Researcher: The target is a DUF5675 domain-containing protein from Flavobacteriales, with this sequence: MELQLLRTYMSKGTNGRLYHDGRELCKCIELGWHKNAKQRSCVPEGEYRLSKRYSSRHGWHFQLMDVPGRSLILVHPANCAERELLGCIAPVTGHTGEGRGYSSRLAMQKLKDLLFPIMDQGHIVKLLISS

The starting minibinder is: RELTDEEEDEVIYDAHDLFLDYMEAQGLRDDIRKTYMSLYKTEQDGDRYLFKFYFYVEFEDGSEAIYFGKFLRDFRNDGDDLKLLEIYLVSRSR

Predicted structure:
């Protein structure tokens, strides 16, 4: 299964639209592009395998695997990238500004409901990030 | 020993989350426009690590603040979370 994240790079963050087979699932927010700088930049464009991850703080969520020069790049809820993200990706229900959105927890739950059954069956889920 | 990149990133992410929780308790989280953080010092005693961070905050009204925070992680217990010891305001521009 392949998801497509289409980015629009902006001055105060990156706004994205997340698709599966041409159908929009939700929107996303990320930090702006700053040459893949750790903690300050969104990650490079490319194709990444998603894995399930658990932490006591976030419960079950997703991790992007094998990101060049980065570790622990997650998909988790946030409504403001510059306040809350250090390079991770946040699904949002809609955009409210550059790198900003609303109802991220609702959008995150939609992704979990769709993807976790597929992953639990042993199917590979990939995220293609482009602009 | 030196921490792996993944161990260090986990500490950084957890410290950032705990800082935002502190700011929410102060009624200031929604006033934050942008944060960044700098690991000032790591002090090690066996598998116990004390992490000291500066947190640099820009507020929506354009004012700025610097906070200092101390956090403890004990790697002897794989399930232990990063523990907040203290956070305090260093300076604010207003």
């Amino acid at each position: 299964m392949e998801l497509q994240l289409l980015r629009t790079y902006m001055s105060k963050g990156t706004n994205g639209r997340l698709y599966h087979d041409g159908r929009e699932l939700c929107k996303c927010i990320e930090l702006g592009w700053h040459k893949n700088a750790k903690q300050r930049s969104c990650v490079p464009e490319g194709e990444y395998r998603l894995s399930k991850r658990y932490s006591s703080r976030h419960g079950w969520h997703f991790q992007l695997m094998d990101v060049p020069g980065r570790s622990l790049i997650l998909v988790h809820p946030a409504n403001c990238a510059e306040r809350e993200l250090l390079g991770c990706i946040a699904p949002v229900t809609g955009h409210t500004g550059e790198g900003r959105g609303y109802s991220s927890r609702l959008a995150m739950q939609k992704l979990k409901d769709l993807l976790f059954p597929i992953m639990d069956q042993g199917h590979i889920v990939k995220l293609l990030i482009s602009s | 020993r030196e921490l792996t990149d993944e161990e260090e990133d986990e500490v950084i992410y957890d410290a950032h989350d705990l800082f935002l929780d502190y700011m929410e308790a102060q009624g200031l989280r929604d006033d934050i426009r942008k944060t960044y953080m700098s690991l000032y010092k790591t002090e090690q005693d066996g598998d116990r690590y004390l992490f000291k961070f500066y947190f640099y905050v820009e507020f929506e009204d354009g004012s700025e603040a610097i906070y200092f925070g101390k956090f403890l992680r004990d790697f002897r217990n794989d399930g232990d979370d990063l523990k907040l010891l203290e956070i305090y305001l260093v300076s604010r521009s207003r």

Modeller: Every structure and outcome here is a computed prediction, not a laboratory measurement.

Researcher: The first design makes Glu10Gln, Asp17Trp and Leu20Lys in the binder's first helix. On the target, Glu10 pairs with Arg53, Asp17 binds Arg57 and His58, and Leu20 rests against Glu84.

Modeller: Predicted affinity is lower. Gln10 hydrogen-bonds to Arg53, Trp17 lies against Arg57, His58 and His76, and Lys20 turns to Arg83. The new contacts may not repay the lost salt bridges.

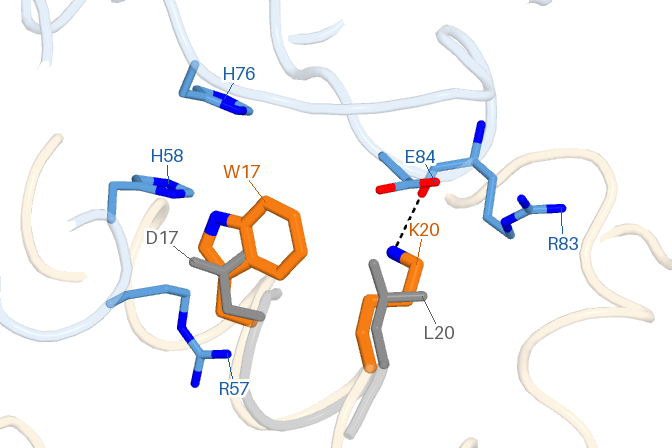
Asp17Trp and Leu20Lys near Arg57, His58, His76, Arg83 and Glu84, with old side chains gray, new ones orange and target residues blue. Only one of the repeated predictions is pictured each time, with dashes for its possible hydrogen bonds; the text follows the consensus of the predictions, so the two can differ.

Researcher: Back on the starting binder, what about Glu10Trp with Ile32Met? Loop residue Ile32 touches the target's Arg83 and makes a backbone hydrogen bond to it.

Modeller: The pair is predicted to be damaging. Trp10 meets the target's Leu72 but cannot pair with Arg53, and Met32 touches Arg83 without the hydrogen bond. Either loss could matter.

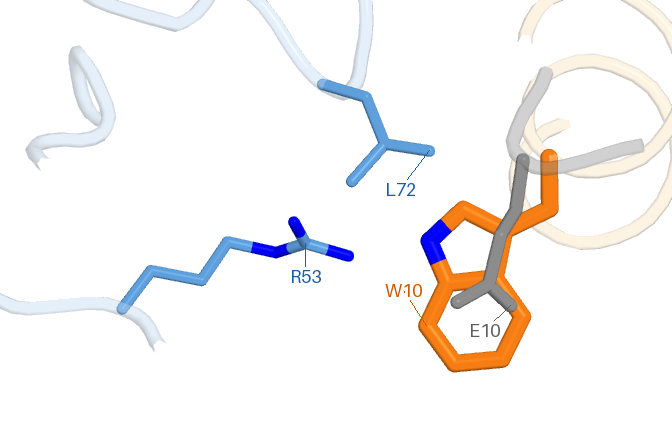
Glu10Trp beside the target's Arg53 and Leu72.

Researcher: And Glu10Gly with Arg29Ser? Arg29, in a loop, pairs with the target's Glu84 but sits near the like-charged Arg83.

Modeller: Predicted affinity falls. Ser29 makes a backbone hydrogen bond to Arg83, but the salt bridges to Arg53 and Glu84 both go.

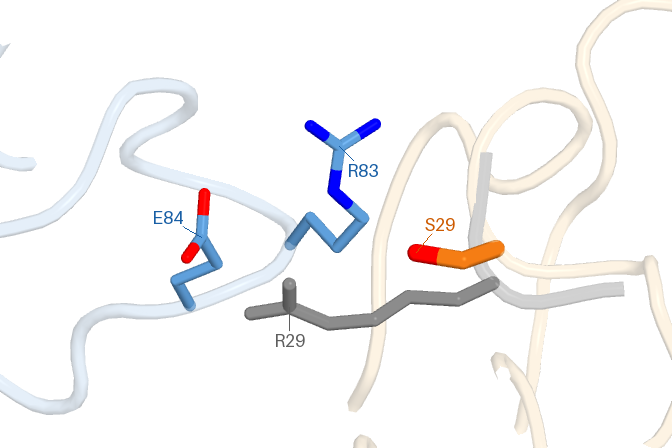
Arg29Ser beside the target's Arg83 and Glu84.

Researcher: Take Arg29Lys with Arg33Tyr. Arg33, on the first strand, pairs with the target's Glu82, close to the positive Lys12.

Modeller: This is predicted to be damaging. Lys29 keeps the Glu84 bridge, while Tyr33 leans on Lys12 and loses Glu82. That attraction may be worth more than relief from repulsion.

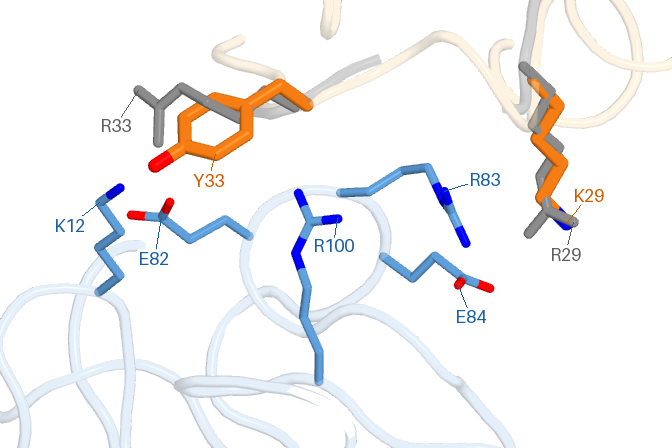
Arg33Tyr and Arg29Lys with the target's Lys12, Glu82, Arg83, Glu84 and Arg100.

Researcher: Suppose Arg29Ser comes with Asp17Gly, removing the side chain that binds the target's Arg57 and His58?

Modeller: That is predicted to be tolerated, with no gain to keep. Gly17 only grazes Arg57, and Ser29 grazes Arg83. Both old salt bridges seem dispensable, which points to Glu10Gly as the earlier cost.

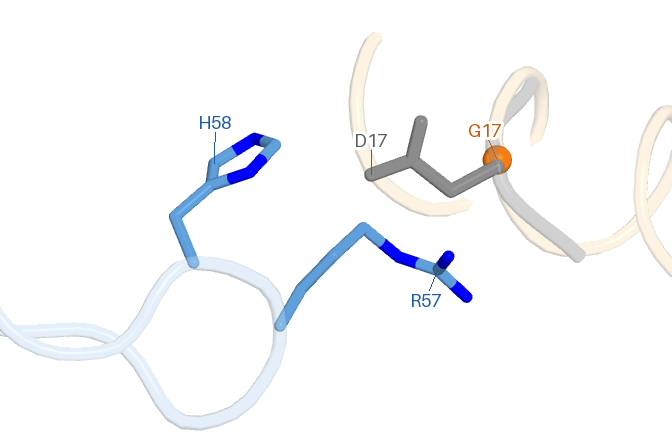
Asp17Gly beside the target's Arg57 and His58.

Researcher: Next are Tyr13Glu, Leu20Thr and Asp81Thr. Helix residue Tyr13 contacts the target's Leu72, Leu86 and Cys88, Leu20 touches Glu84, and loop residue Asp81 hydrogen-bonds to Ser56.

Modeller: Predicted affinity is far lower. The binder cannot be placed reliably, so no contacts are available to explain why.

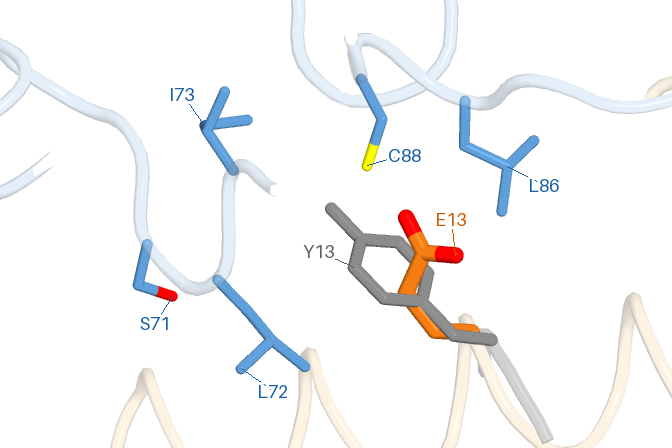
Tyr13Glu with the target's Ser71, Leu72, Ile73, Leu86 and Cys88.

Researcher: How about Asp9Glu, Leu20Phe and Arg29Tyr? Asp9, in the first helix, hydrogen-bonds to the target's Ser71 and touches Leu72, while the other two meet Glu84.

Modeller: They are predicted to be very damaging. Glu9 holds Ser71 but leaves Leu72, and both rings settle against Arg83 and Glu84. They might compete for space, though the contacts do not establish that.

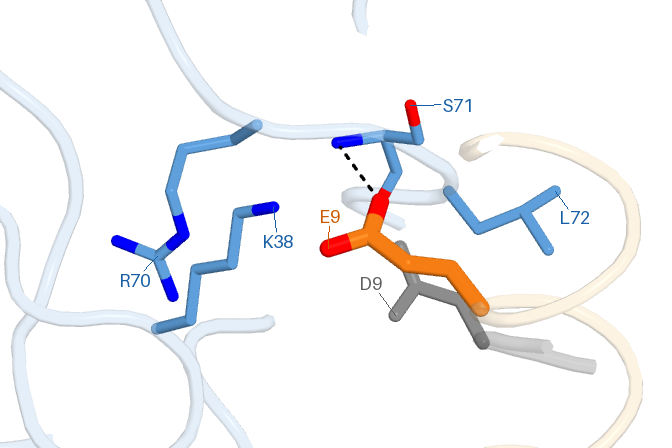
Asp9Glu near the target's Lys38, Arg70, Ser71 and Leu72.

Researcher: What if Asp17Gly accompanies Arg29Phe, again giving up the bridges to the target's Arg57 and Glu84?

Modeller: This is predicted to be advantageous and becomes the best design so far. Gly17's backbone hydrogen-bonds to Arg57, and Phe29 lies against Arg83 and Glu84. Serine at 29 gave no gain alongside the same glycine, so phenylalanine earns the credit, probably by covering those side chains without repelling Arg83.

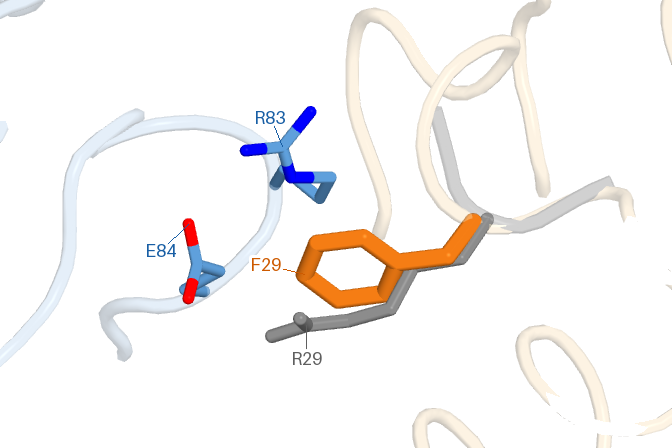
Arg29Phe beside the target's Arg83 and Glu84.

Researcher: On that background, consider the helix swaps Glu10Asn, Ile12Val and Leu20Tyr. Glu10 contacts the target's Arg53 and Leu72, Ile12 touches Gln39, and Leu20 touches Glu84.

Modeller: Predicted affinity drops steeply. Asn10 loses Arg53, the shorter Val12 scarcely reaches Gln39, and Tyr20 shifts to Arg83. Any could contribute, and changes at 10 and 20 keep appearing in weaker predictions.

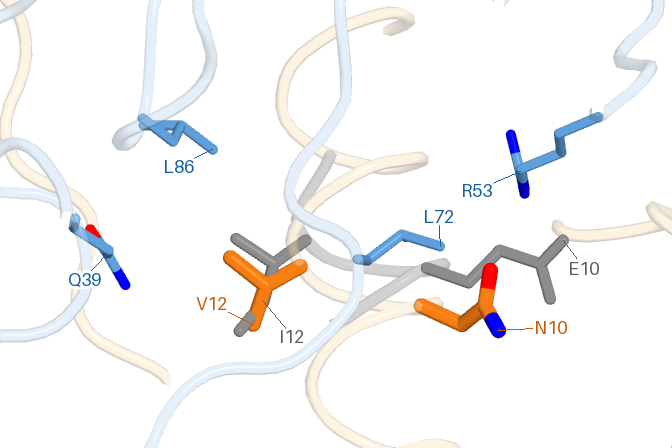
Glu10Asn and Ile12Val with the target's Gln39, Arg53, Leu72 and Leu86.

Researcher: And Asp9Gln with Phe29Ala? Asp9 hydrogen-bonds to the target's Ser71, and Phe29 covers Arg83 and Glu84.

Modeller: The combination is predicted to be damaging. Gln9 hydrogen-bonds to Gln39 and touches Ser71 and Leu72, but Ala29 hardly reaches Arg83. Losing the ring is the likelier cost.

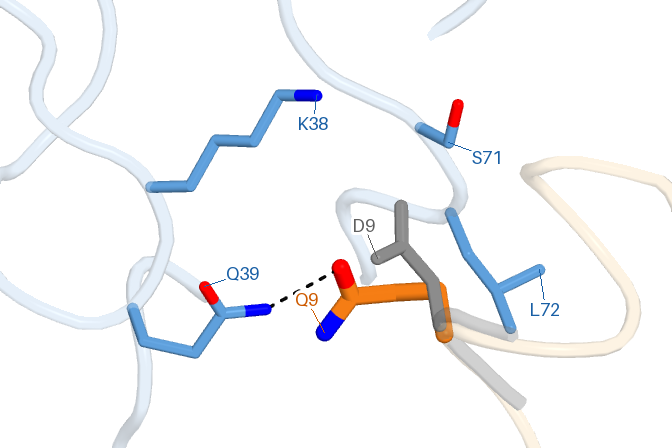
Asp9Gln among the target's Lys38, Gln39, Ser71 and Leu72.

Researcher: What of Asp21Gln and Lys34Ala? Helix residue Asp21 pairs with the target's Arg57, and strand residue Lys34 rests on Glu82.

Modeller: Predicted affinity is about the same, so neither is kept. Gln21 has no lasting contact, while Ala34 still touches Glu82. Neither original charge looks essential.

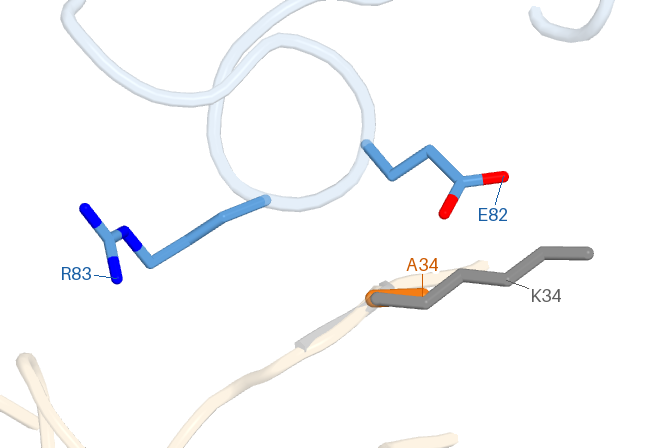
Lys34Ala beside the target's Glu82 and Arg83.

Researcher: Then Glu6Trp and Leu18Asp, both in the first helix? Glu6 touches the target's Leu72, and Leu18 just brushes Arg57.

Modeller: They are predicted to be tolerated, but are not adopted. Trp6 lies against Ser71 and Leu72, and Asp18 pairs with Arg57. The contacts do not explain the lack of gain.

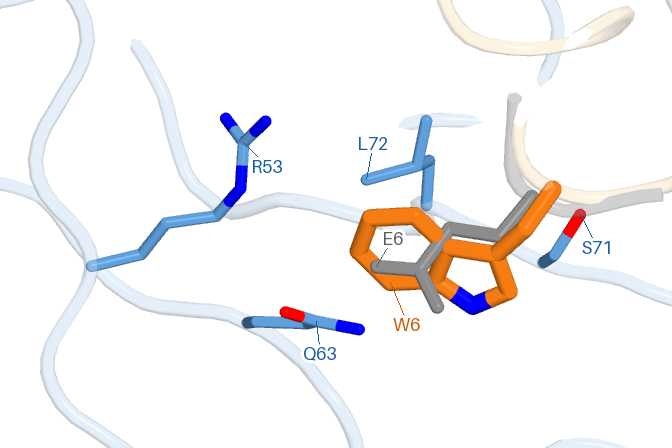
Glu6Trp with the target's Arg53, Gln63, Ser71 and Leu72.

Researcher: In the loops, how do Asp30Gln and Asp81Ser fare? Asp30 skims the target's Arg83, and Asp81 hydrogen-bonds to Ser56.

Modeller: Predicted affinity hardly moves, and the best design so far stands. Gln30 remains marginal and Ser81 loses Ser56, suggesting that this bond contributes little.

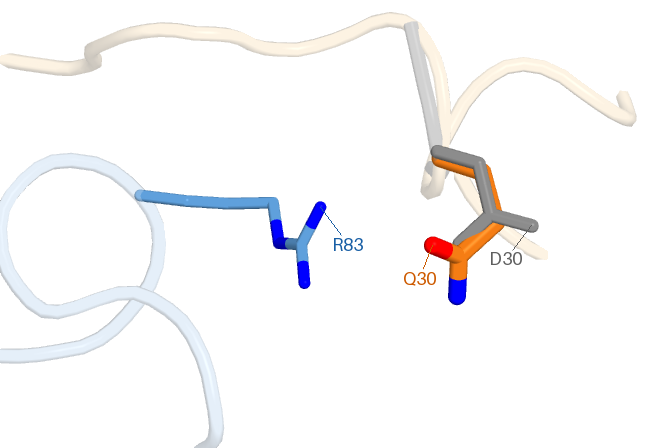
Asp30Gln beside the target's Arg83.

Researcher: Now Tyr13Glu with Tyr36Phe. Tyr13 here binds the backbone of the target's Ser71 and touches Leu72 and Leu86, while strand residue Tyr36 grazes Arg40.

Modeller: The pair is predicted to be tolerated, without being carried forward. Glu13 hydrogen-bonds to His58 and His76, and Phe36 rests on Arg40. Polar partners may replace the ring's packing, so Tyr13Glu alone need not explain the earlier steep drop.

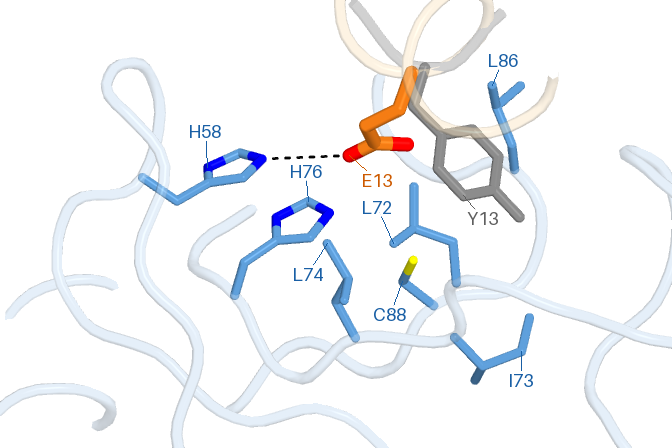
Tyr13Glu with the target's His58, Leu72, Ile73, Leu74, His76, Leu86 and Cys88.

Researcher: What about Glu10Thr, His16Tyr and Lys34Ala? Helix residue His16 sits against the target's Glu84 and Leu86, Glu10 pairs with Arg53, and Lys34 touches Glu82.

Modeller: Predicted affinity is much lower. Thr10 loses Arg53. Tyr16 hydrogen-bonds to the backbone of Arg83 and Glu84, while the binder's Thr35 loses its bond to Arg83. Ala34 was tolerated before, so suspicion falls on the other swaps.

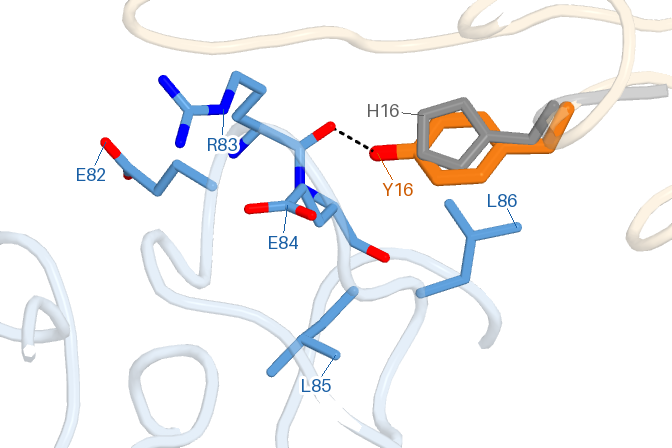
His16Tyr beside the target's Glu82, Arg83, Glu84, Leu85 and Leu86.

Researcher: And Asp9Gln with Tyr13Met? Both old residues hydrogen-bond to the target's Ser71, and Tyr13 also meets Leu72 and Leu86.

Modeller: Predicted affinity is higher, making this the best design so far. Gln9 again reaches Gln39, Ser71 and Leu72, and Met13 settles against Leu74. Glutamine's extra reach and methionine's flexible, nonpolar chain plausibly suit this patch, though their shares cannot be separated.

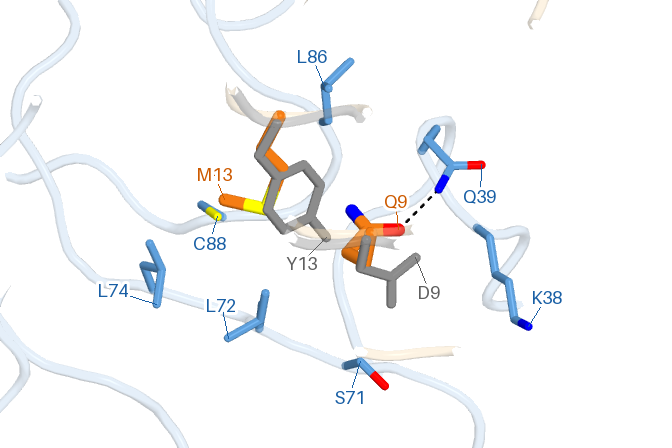
Tyr13Met and Asp9Gln with the target's Lys38, Gln39, Ser71, Leu72, Leu74, Leu86 and Cys88.

Researcher: From there, take Ile32Val, Met37Ile and Asp78Pro. Ile32 touches the target's Arg83, strand residue Met37 grazes Leu86, and loop residue Asp78 has no stable contact.

Modeller: They are predicted to be advantageous, and all are kept. Val32 retains Arg83, Ile37 packs against Leu86, and Pro78 still lacks a steady partner. Branched isoleucine suits a strand and proline may stiffen the loop, but no swap is isolated.

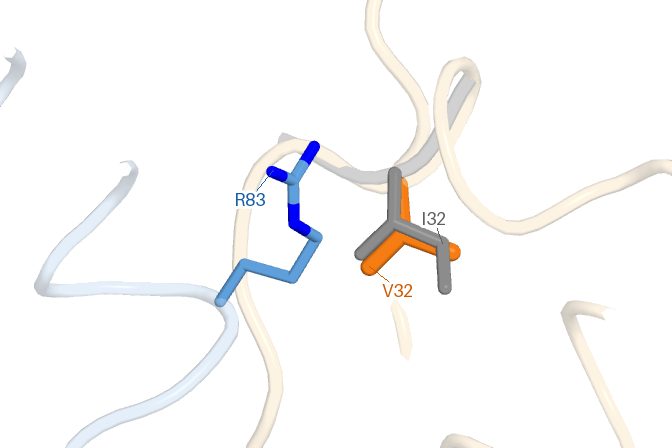
Ile32Val beside the target's Arg83.

Researcher: Which design is best overall?

Modeller: That last one, with a confidently modelled interface and far higher predicted affinity than the start. It carries Asp9Gln, Tyr13Met, Asp17Gly, Arg29Phe, Ile32Val, Met37Ile and Asp78Pro: RELTDEEEQEVIMDAHGLFLDYMEAQGLFDDVRKTYISLYKTEQDGDRYLFKFYFYVEFEDGSEAIYFGKFLRDFRNPGDDLKLLEIYLVSRSR

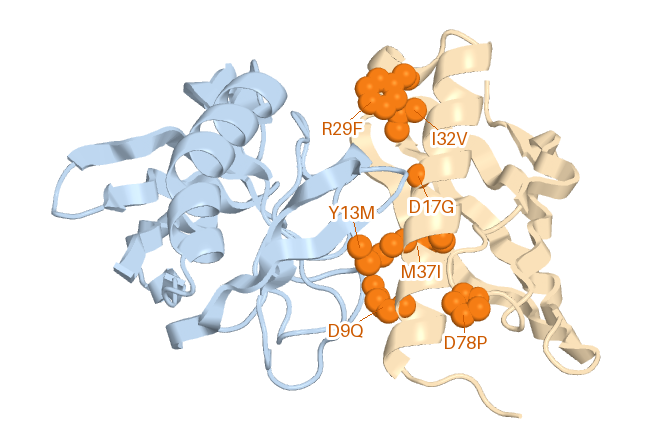
The final complex, with the target pale blue, the binder pale orange and side chains that differ from the start as orange spheres.

Researcher: So what does this target want from a binder?

Modeller: The predictions favor phenylalanine at binder position 29, over the target's Arg83 and Glu84. Along the helix, they favor glutamate at 10 for Arg53, glutamine at 9 for Gln39, and methionine at 13 against Leu72 and Leu74, with Ile12, His16 and Leu20 retained. On the strand, the favored design has Arg33 pairing with the target's Glu82, Thr35 bonding to the backbone of Glu82 and Arg83, and nonpolar Ile37 against Leu86.

They argue against shrinking Phe29 or replacing Glu10 or Leu20, although those swaps always came with others. Extra salt bridges to Arg57 and the hydrogen bond to Ser56 appear to offer little.